# Tuning a nanobody against a Nitrospira hemerythrin-like protein

The target is a hemerythrin-like domain-containing protein from Nitrospira.

Target sequence: MAGLIQELKEHHVHLLSILQLAKLNGFATLETRELLRSARTTLLDHLRKEDLELYPVLRTAAAKNPAVKGTLDTFAADMADTSNLAIAFFKKCDQGGTDHDLSKEFGLLIAKLRSRIRREEELLYPLFEQLTAKPAA

Starting nanobody, numbered sequentially rather than by an antibody scheme: QVQLVESGGGLVQAGGSLRLSCTASGRTFRINAVAWFRQAPGKEREFLATVFRYNDRTYYMDSVKGRFTISRDKGKNTVYLQMDSLKPEDTAVYYCTALVGLDPENAYWGQGTQVTVSS

Computed backbone of the complex, before any changes:
């Protein structure tokens, strides 16, 4: 519990750093392939950690609290879409394509990722911390 | 604002070694990764290696893997590129870049340092 949210936030920074470097390197190059494999691994590990350590706590609280349930339902609707978009983008980079087309799809992916990350860090993660915090006195 | 200064370039014989330094100043706490690129005359800029703030993870181009080593000084603000077994095709201007924040357009570049490898 201690450190989970910090670790999840560090995954966000790392994922975006890899993607930022991939953009600088160019998406149609073989050099970018290693970077995108690392981004994919980072994303999958991050999602697995949320599924195992974050969401069970939130789902238990949602059963008792409509506000928690409402928040969680909103995130569930967005989760698969963002993950699928990222995986599809990584596949397109591996298969080749024009740098112009990949840059456009990268822009869409980044917008979705940043929006999801902001909502997680501003809404979902603080909720988890509230639910798992020990009273000070 | 982040400023980067590369140093350590020069002339070296094939098979030799050089150590490049990239020293950052300014708001360095915002740096999430430092990467090395190079550009030879008439060629496009080429990624070489990066070190990420996250667990000091490193990635290398296959063409330099085993010959080049990127590292970060724990005293901070300096990233090194150790280049061993240098070849004439490694001749280029070497640049470091710092990736800052969460905006992909927020990269900062050094001015570059020339590396020349003679036969």
């Amino acid at each position: 519990m201690a450190g989970l949210i910090q670790e999840l936030k560090e995954h966000h920074v790392h994922l975006l750093s890899i993607l930022q470097l991939a953009k600088l390197n160019g998406f149609a190059t073989l050099e970018t392939r290693e970077l995108l494999r690392s981004a994919r691994t980072t994303l999958l590990d991050h999602l697995r950690k949320e599924d195992l350590e974050l969401y069970p706590v939130l789902r238990t609280a949602a059963a008792k609290n409509p506000a928690v349930k409402g928040t969680l339902d909103t995130f569930a609707a967005d989760m698969a879409d963002t993950s699928n978009l990222a995986i599809a983008f990584f596949k397109k980079c591996d298969q080749g394509g024009t740098d112009h087309d990949l840059s456009k799809e990268f822009g869409l992916l980044i917008a979705k990722l940043r929006s999801r990350i902001r909502r997680e860090e501003e809404l979902l993660y603080p909720l988890f911390e509230q639910l798992t915090a020990k009273p000070a006195a | 604002q982040v400023q980067l200064v590369e140093s350590g370039g020069g002339l070296v014989q094939a098979g030799g070694s050089l150590r490049l330094s990239c020293t950052a100043s300014g708001r360095t706490f915002r740096i999430n990764a430092v990467a090395w690129f190079r550009q030879a005359p008439g060629k496009e800029r080429e990624f070489l290696a990066t070190v990420f703030r996250y667990n000091d993870r490193t990635y290398y181009m296959d063409s330099v893997k085993g010959r080049f080593t990127i590292s970060r000084d724990k005293g901070k603000n300096t990233v090194y590129l150790q280049m061993d077994s240098l070849k004439p095709e490694d001749t280029a201007v070497y640049y470091c870049t710092a990736l800052v924040g969460l905006d992909p357009e927020n990269a900062y570049w050094g001015q570059g340092t020339q590396v020349t490898v003679s036969s």

Every structure and binding outcome here comes from computational prediction, and none has been measured.

## 1. Y59R and L99T

The binder's Y59, in CDR2, rests against target L35 and S38 and hydrogen bonds to S38. Its L99, in CDR3, lies against target Q20 and L21. Modeling suggests that, upon Y59R and L99T, the binder loses affinity, so the starting design remains the parent for the next variant.

R59 forms a salt bridge with target E34 but gives up S38. T99 no longer reaches L21, and neither do the binder's F37 and F47, although its F52 now does. The new charge pair probably cannot repay the lost hydrophobic burial.

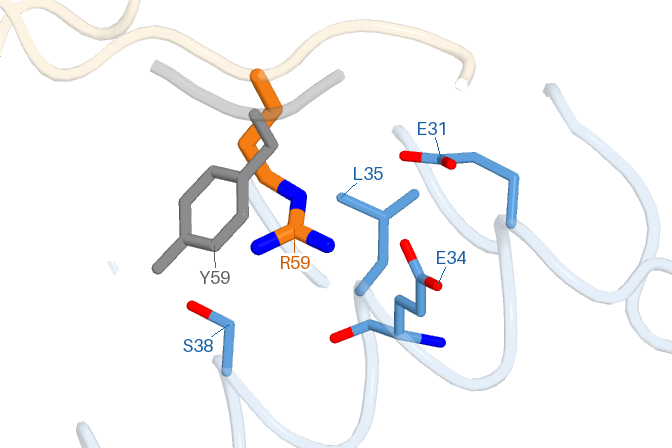
Y59R beside target E31, E34, L35 and S38, with the old side chain gray, the new one orange and target residues blue. In every panel, a dashed line is a polar contact in that particular model; the text goes by what most predictions agree on, which may be fewer bonds.

## 2. N32M and L99Q

N32, in the binder's CDR1, touches target V13, while L99 covers Q20 and L21. The predicted interaction made by the N32M/L99Q variant loses a great deal of strength against the parent.

No reliable complex emerges, so there are no new contacts to read. A polar amide beside target L21 is a plausible problem, but the longer methionine could also contribute.

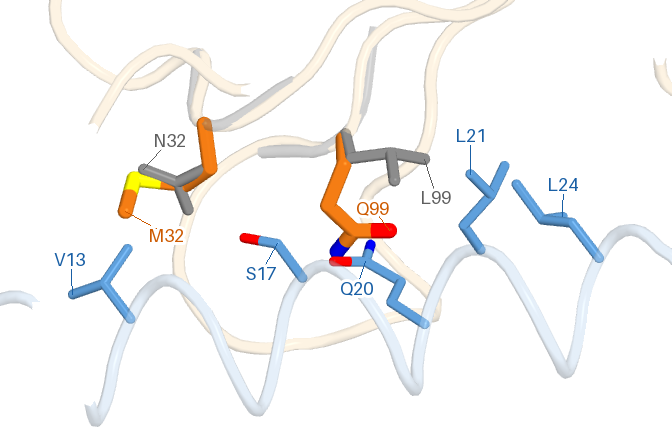
L99Q and N32M laid onto the parent's pose, near target V13, S17, Q20, L21 and L24.

## 3. Y54I and P104R

The binder's Y54, in CDR2, contacts target E10, H11 and H14, with a hydrogen bond to H11. P104, in CDR3, sits against target F106 and I110. In terms of predicted binding, Y54I with P104R makes the binder inferior to the parent.

I54 meets E10 and V13 but neither histidine. R104 only grazes target R114, and the binder's D103 loses its backbone hydrogen bond to Q20. Trading a nonpolar contact for an arginine near another arginine may be the cost, though the replacements are not separated here.

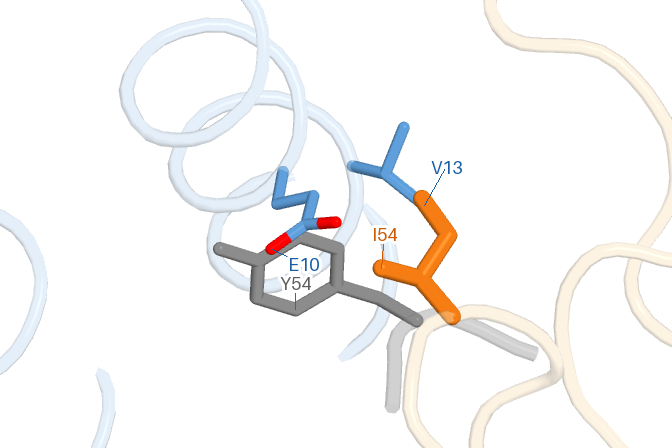
Y54I near target E10 and V13, with the old binder laid onto the new pose.

## 4. E105S

E105, in the binder's CDR3, just brushes target K23. Against the parent, E105S likely ties on binding, and it is not kept.

S105 makes an equally faint contact with target Q20. The glutamate's charge apparently contributes little at this edge of the interface.

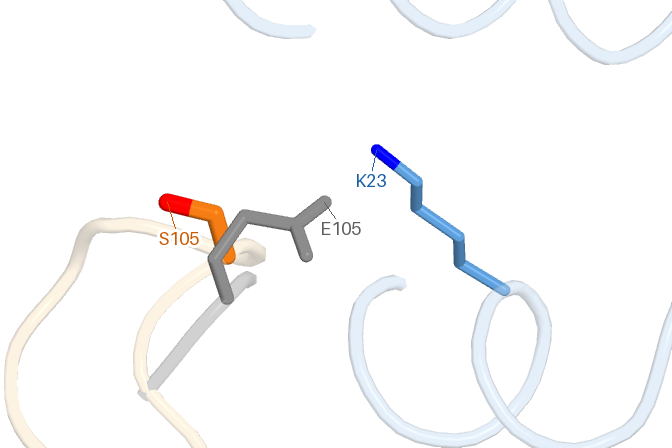
E105S beside target K23.

## 5. F52R and E105A

The binder's F52, in CDR2, lies across target H14, S17 and I18, while E105 skims K23. Should F52R and E105A be adopted, the target is expected to be held far more weakly.

The variant has no trustworthy docked structure. Since position 105 tolerates serine, suspicion falls on R52, which would put a long, charged side chain against a partly nonpolar helix face.

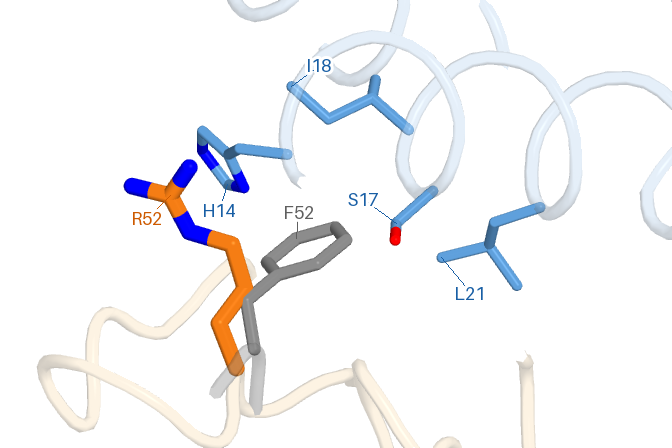
F52R laid onto the parent's pose, near target H14, S17, I18 and L21.

## 6. G101N

G101, in the binder's CDR3, has only a passing contact with target Q20. When it comes to G101N, predicted binding stays about where it was, and the parent is unchanged.

N101 finds no consistent partner. The loop seems to have room for a side chain here without profiting from this one.

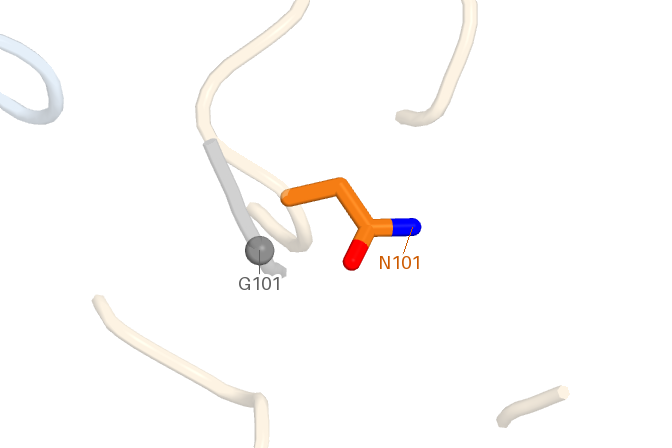
G101N, with no target residue close enough to draw.

## 7. R53G

The binder's R53, in CDR2, lightly touches target V13. Modeling suggests that, upon R53G, the binder gains affinity, and this variant becomes the parent.

G53 has no lasting target contact, but other binder residues shift. Framework F47 gains a backbone hydrogen bond to target N25 and reaches L35, while Y54 trades H11 for V13. Removing a bulky side chain and freeing the backbone may let the binder seat better.

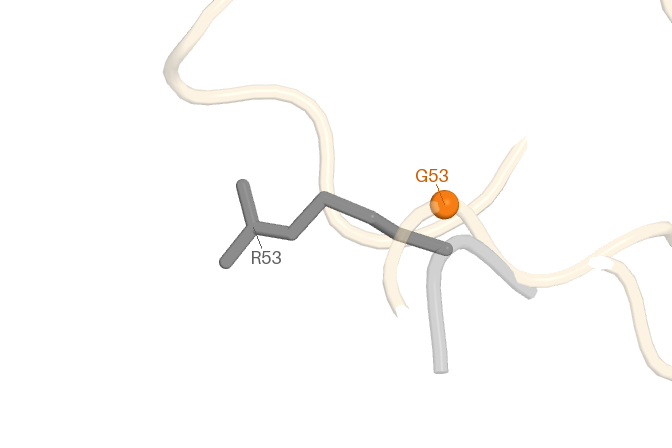
R53G with the old binder laid onto the new pose and no target residue close enough to draw.

## 8. P104I

In the new parent, the binder's P104 leans on target K23. The modeled interaction made by the P104I variant is much weaker than the parent's, so proline stays.

I104 hardly reaches target R114, and the binder's framework E46 comes close to the like-charged target E31. The binder appears to settle differently, though these contacts do not fully explain so large a loss.

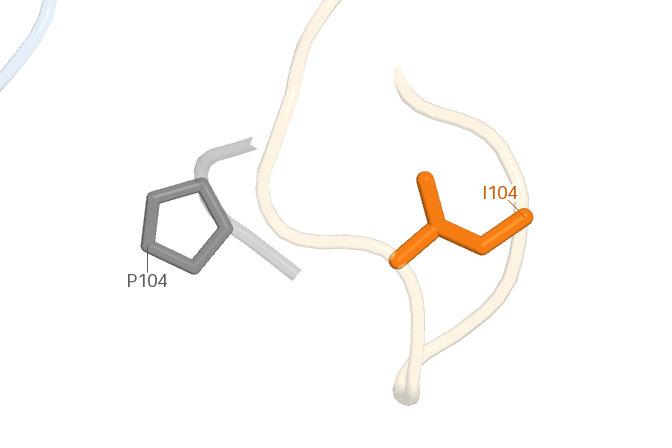
P104I with the old binder laid onto the new pose and no target residue close enough to draw.

## 9. R30S and P104I

R30, in the binder's CDR1, has no regular target contact, and P104 rests on target K23. For binding, R30S with P104I presumably leaves the binder inferior to the parent, though by less than P104I alone.

I104 now nestles against target Q20, K23 and F106, with a backbone hydrogen bond to Q20. However, binder E46 again approaches target E31, and repulsion may offset the gain. S30 stays off the target, so the contacts do not explain its influence.

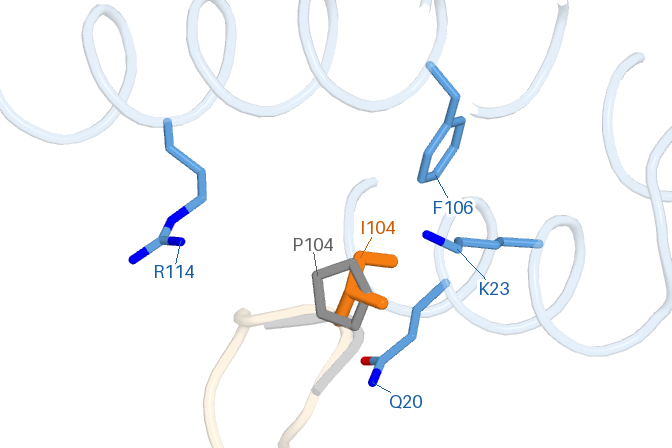
P104I among target Q20, K23, F106 and R114.

## 10. F52T and P104I

The binder's F52 covers target H14, S17 and I18, and P104 touches K23. Against the parent, F52T with P104I likely wins on binding, and both replacements carry forward.

T52 hydrogen bonds to H14, and I104 fits against target Q20 and F106. The binder's A35 reaches target L21, while the backbones of Y54 and N55 bond to target E10. Since P104I alone fares badly, F52T makes the difference in this pairing, perhaps because a small hydroxyl side chain both satisfies the histidine and lets CDR2 approach more closely.

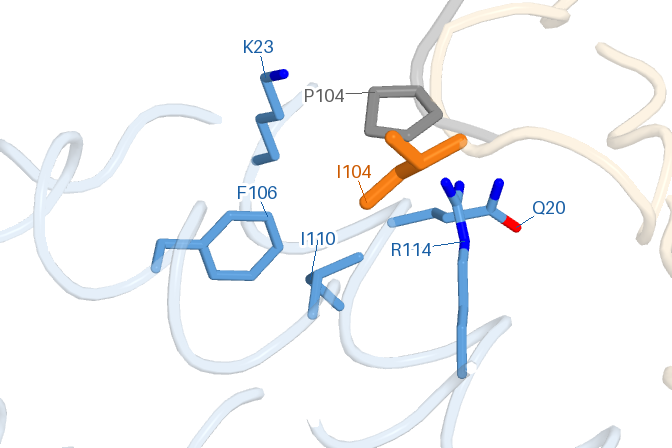
P104I among target Q20, K23, F106, I110 and R114.

## 11. N32L and Y59H

The binder's N32 sits on target V13, and Y59 now spans I18, L35 and S38. Should N32L and Y59H be adopted, the target is predicted to be held much more weakly.

L32 keeps the V13 contact, but H59 only skims L35 and S38. The binder's D62 loses target E34, L99 loses L21, and E46 nears E31 again. The smaller, more polar ring probably underfills the tyrosine's site, although N32L may share the blame.

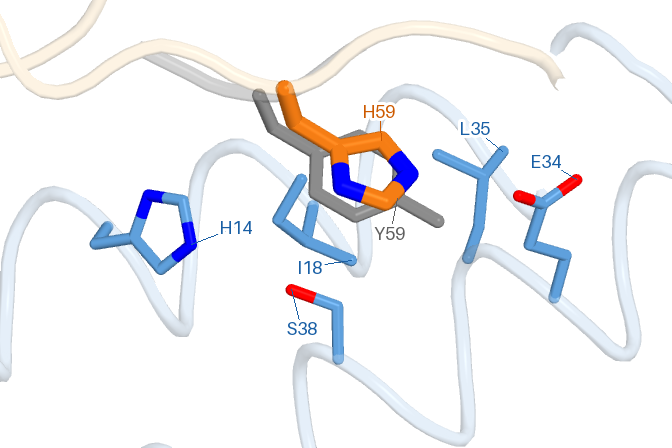
Y59H near target H14, I18, E34, L35 and S38.

## 12. G53D and L99K

The binder's G53 lies at the fringe of target E10 and V13, while L99 fits against S17, Q20 and L21. When it comes to G53D with L99K, computed binding gets far worse.

The model offers no dependable placement. Either charge could be responsible: D53 would sit near acidic E10, and K99 would be pressed toward hydrophobic L21.

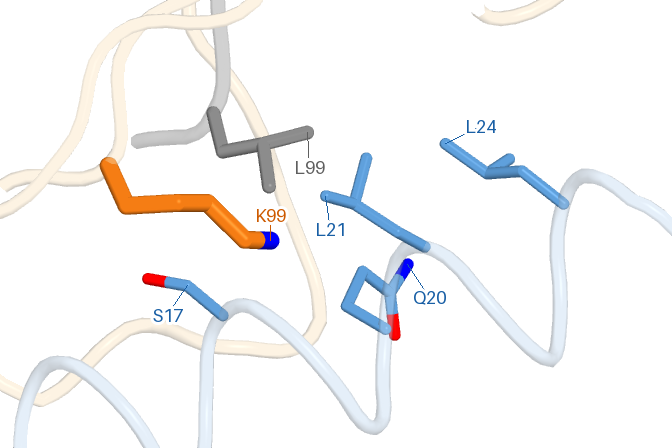
L99K with target S17, Q20, L21 and L24.

## 13. N32E and L99Q

The binder's N32 contacts target V13, and L99 contacts S17, Q20 and L21. Modeling suggests that, upon N32E and L99Q, the binder loses much of its affinity.

E32 retains only a trace of the V13 contact, and Q99 glances off S17 and Q20 without reaching L21. Both polar side chains seem poorly matched to the nonpolar groups they should cover.

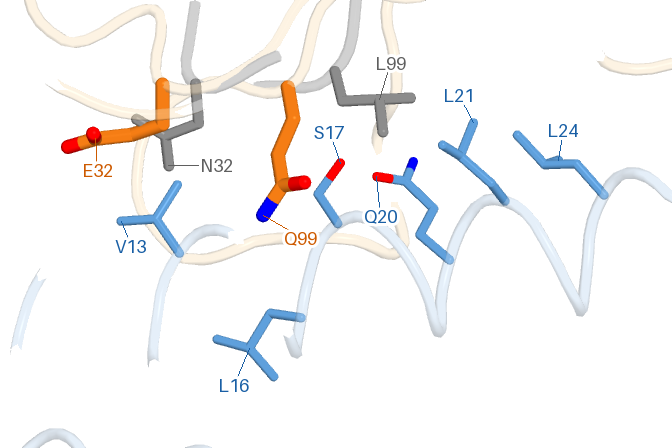
L99Q and N32E near target V13, L16, S17, Q20, L21 and L24.

## 14. Y54I and L102M

The binder's Y54 bonds to target E10 through its backbone, and L102, in CDR3, just reaches target R114. The predicted interaction made by the Y54I/L102M variant gains strength over the parent, and both replacements are kept.

I54 preserves the backbone bond, which needs no aromatic ring. M102 lightly touches target L16, R114, I117 and E121. Flexible methionine may suit this edge, but such faint contacts do little to explain the gain or assign it to either replacement.

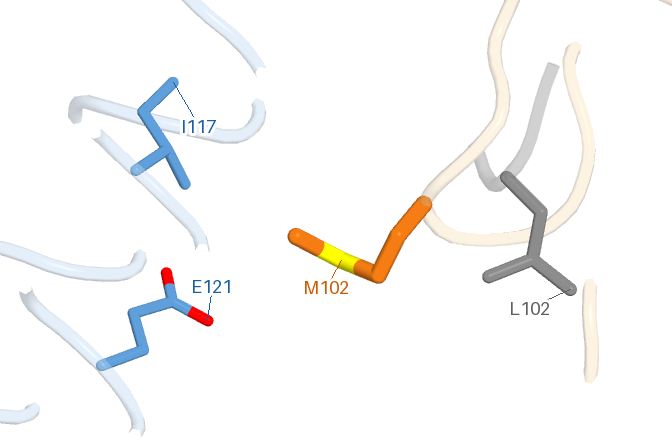
L102M near target I117 and E121.

## 15. I54Y and M102P

The binder's I54 holds the backbone bond to target E10, and M102 skims L16, R114, I117 and E121. In terms of binding, I54Y with M102P presumably puts the binder on par with the parent, which stays in place.

Y54 makes the same bond, while P102 has no persistent target contact. Neither isoleucine nor methionine therefore looks essential, and the previous gain may owe something to removing leucine from position 102.

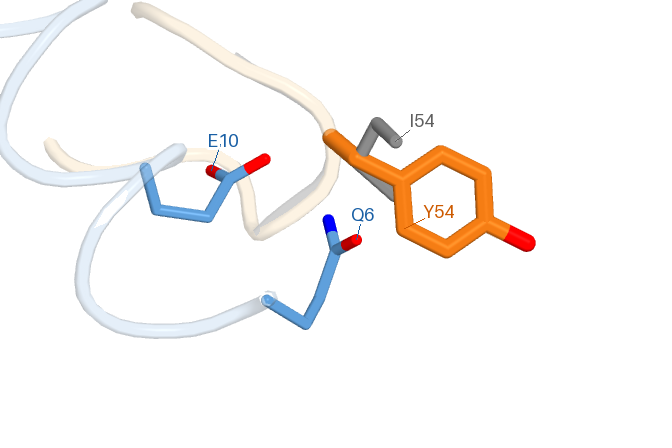
I54Y near target Q6 and E10.

## 16. L99Y

The binder's L99 fills the space beside target S17, Q20 and L21. Against the parent, L99Y likely loses on binding by a wide margin.

No convincing complex is predicted. This replacement isolates position 99 and suggests that size matters as well as polarity, since a rigid aromatic ring probably cannot fit where leucine does.

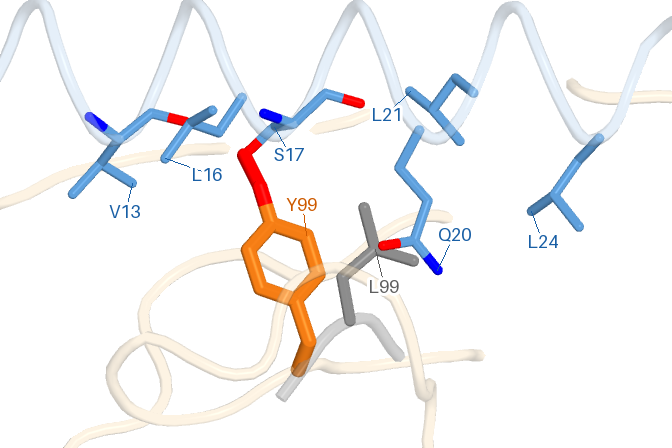
L99Y with target V13, L16, S17, Q20, L21 and L24.

## What this target wants from a binder

The best design is variant 14, carrying F52T, R53G, Y54I, P104I and L102M. It has a confidently modeled interface and is predicted to bind far better than the start.

Final sequence: QVQLVESGGGLVQAGGSLRLSCTASGRTFRINAVAWFRQAPGKEREFLATVTGINDRTYYMDSVKGRFTISRDKGKNTVYLQMDSLKPEDTAVYYCTALVGMDIENAYWGQGTQVTVSS

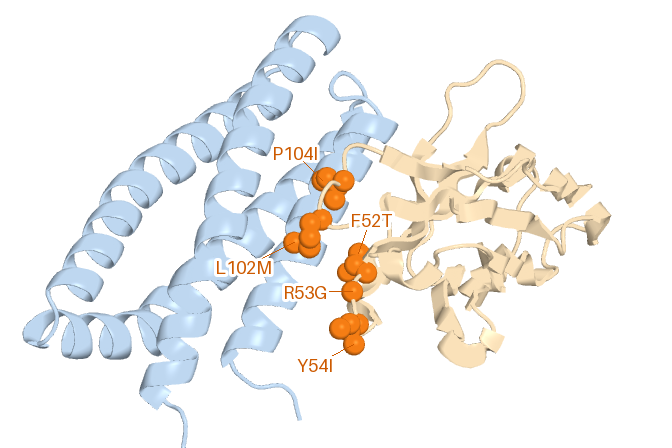
The final complex, with the target pale blue, the binder pale orange and side chains that differ from the start as orange spheres.

Above all, the predictions favor nonpolar cover for target L21 and L24, supplied by the binder's A35, F37, F47, T50, L99 and W109. Position 99 seems to need a medium aliphatic side chain, since every variant with threonine, glutamine, lysine or tyrosine there fares worse.

In CDR2, they favor a small hydrogen-bonding residue at 52 facing target H14, glycine at 53, and backbone bonds from 54 and 55 to target E10. Tyrosine at 59 suits target I18, L35 and S38. In CDR3, the binder's D103 pairs with target R114, and I104 lies against L16 and Q20, though isoleucine is favored only alongside T52. Binder positions 54, 101, 102 and 105 show some tolerance.

The predictions argue against placing charges on the nonpolar helix face, shrinking Y59, or bringing binder E46 toward target E31. N32 is best retained, although it is never replaced on its own.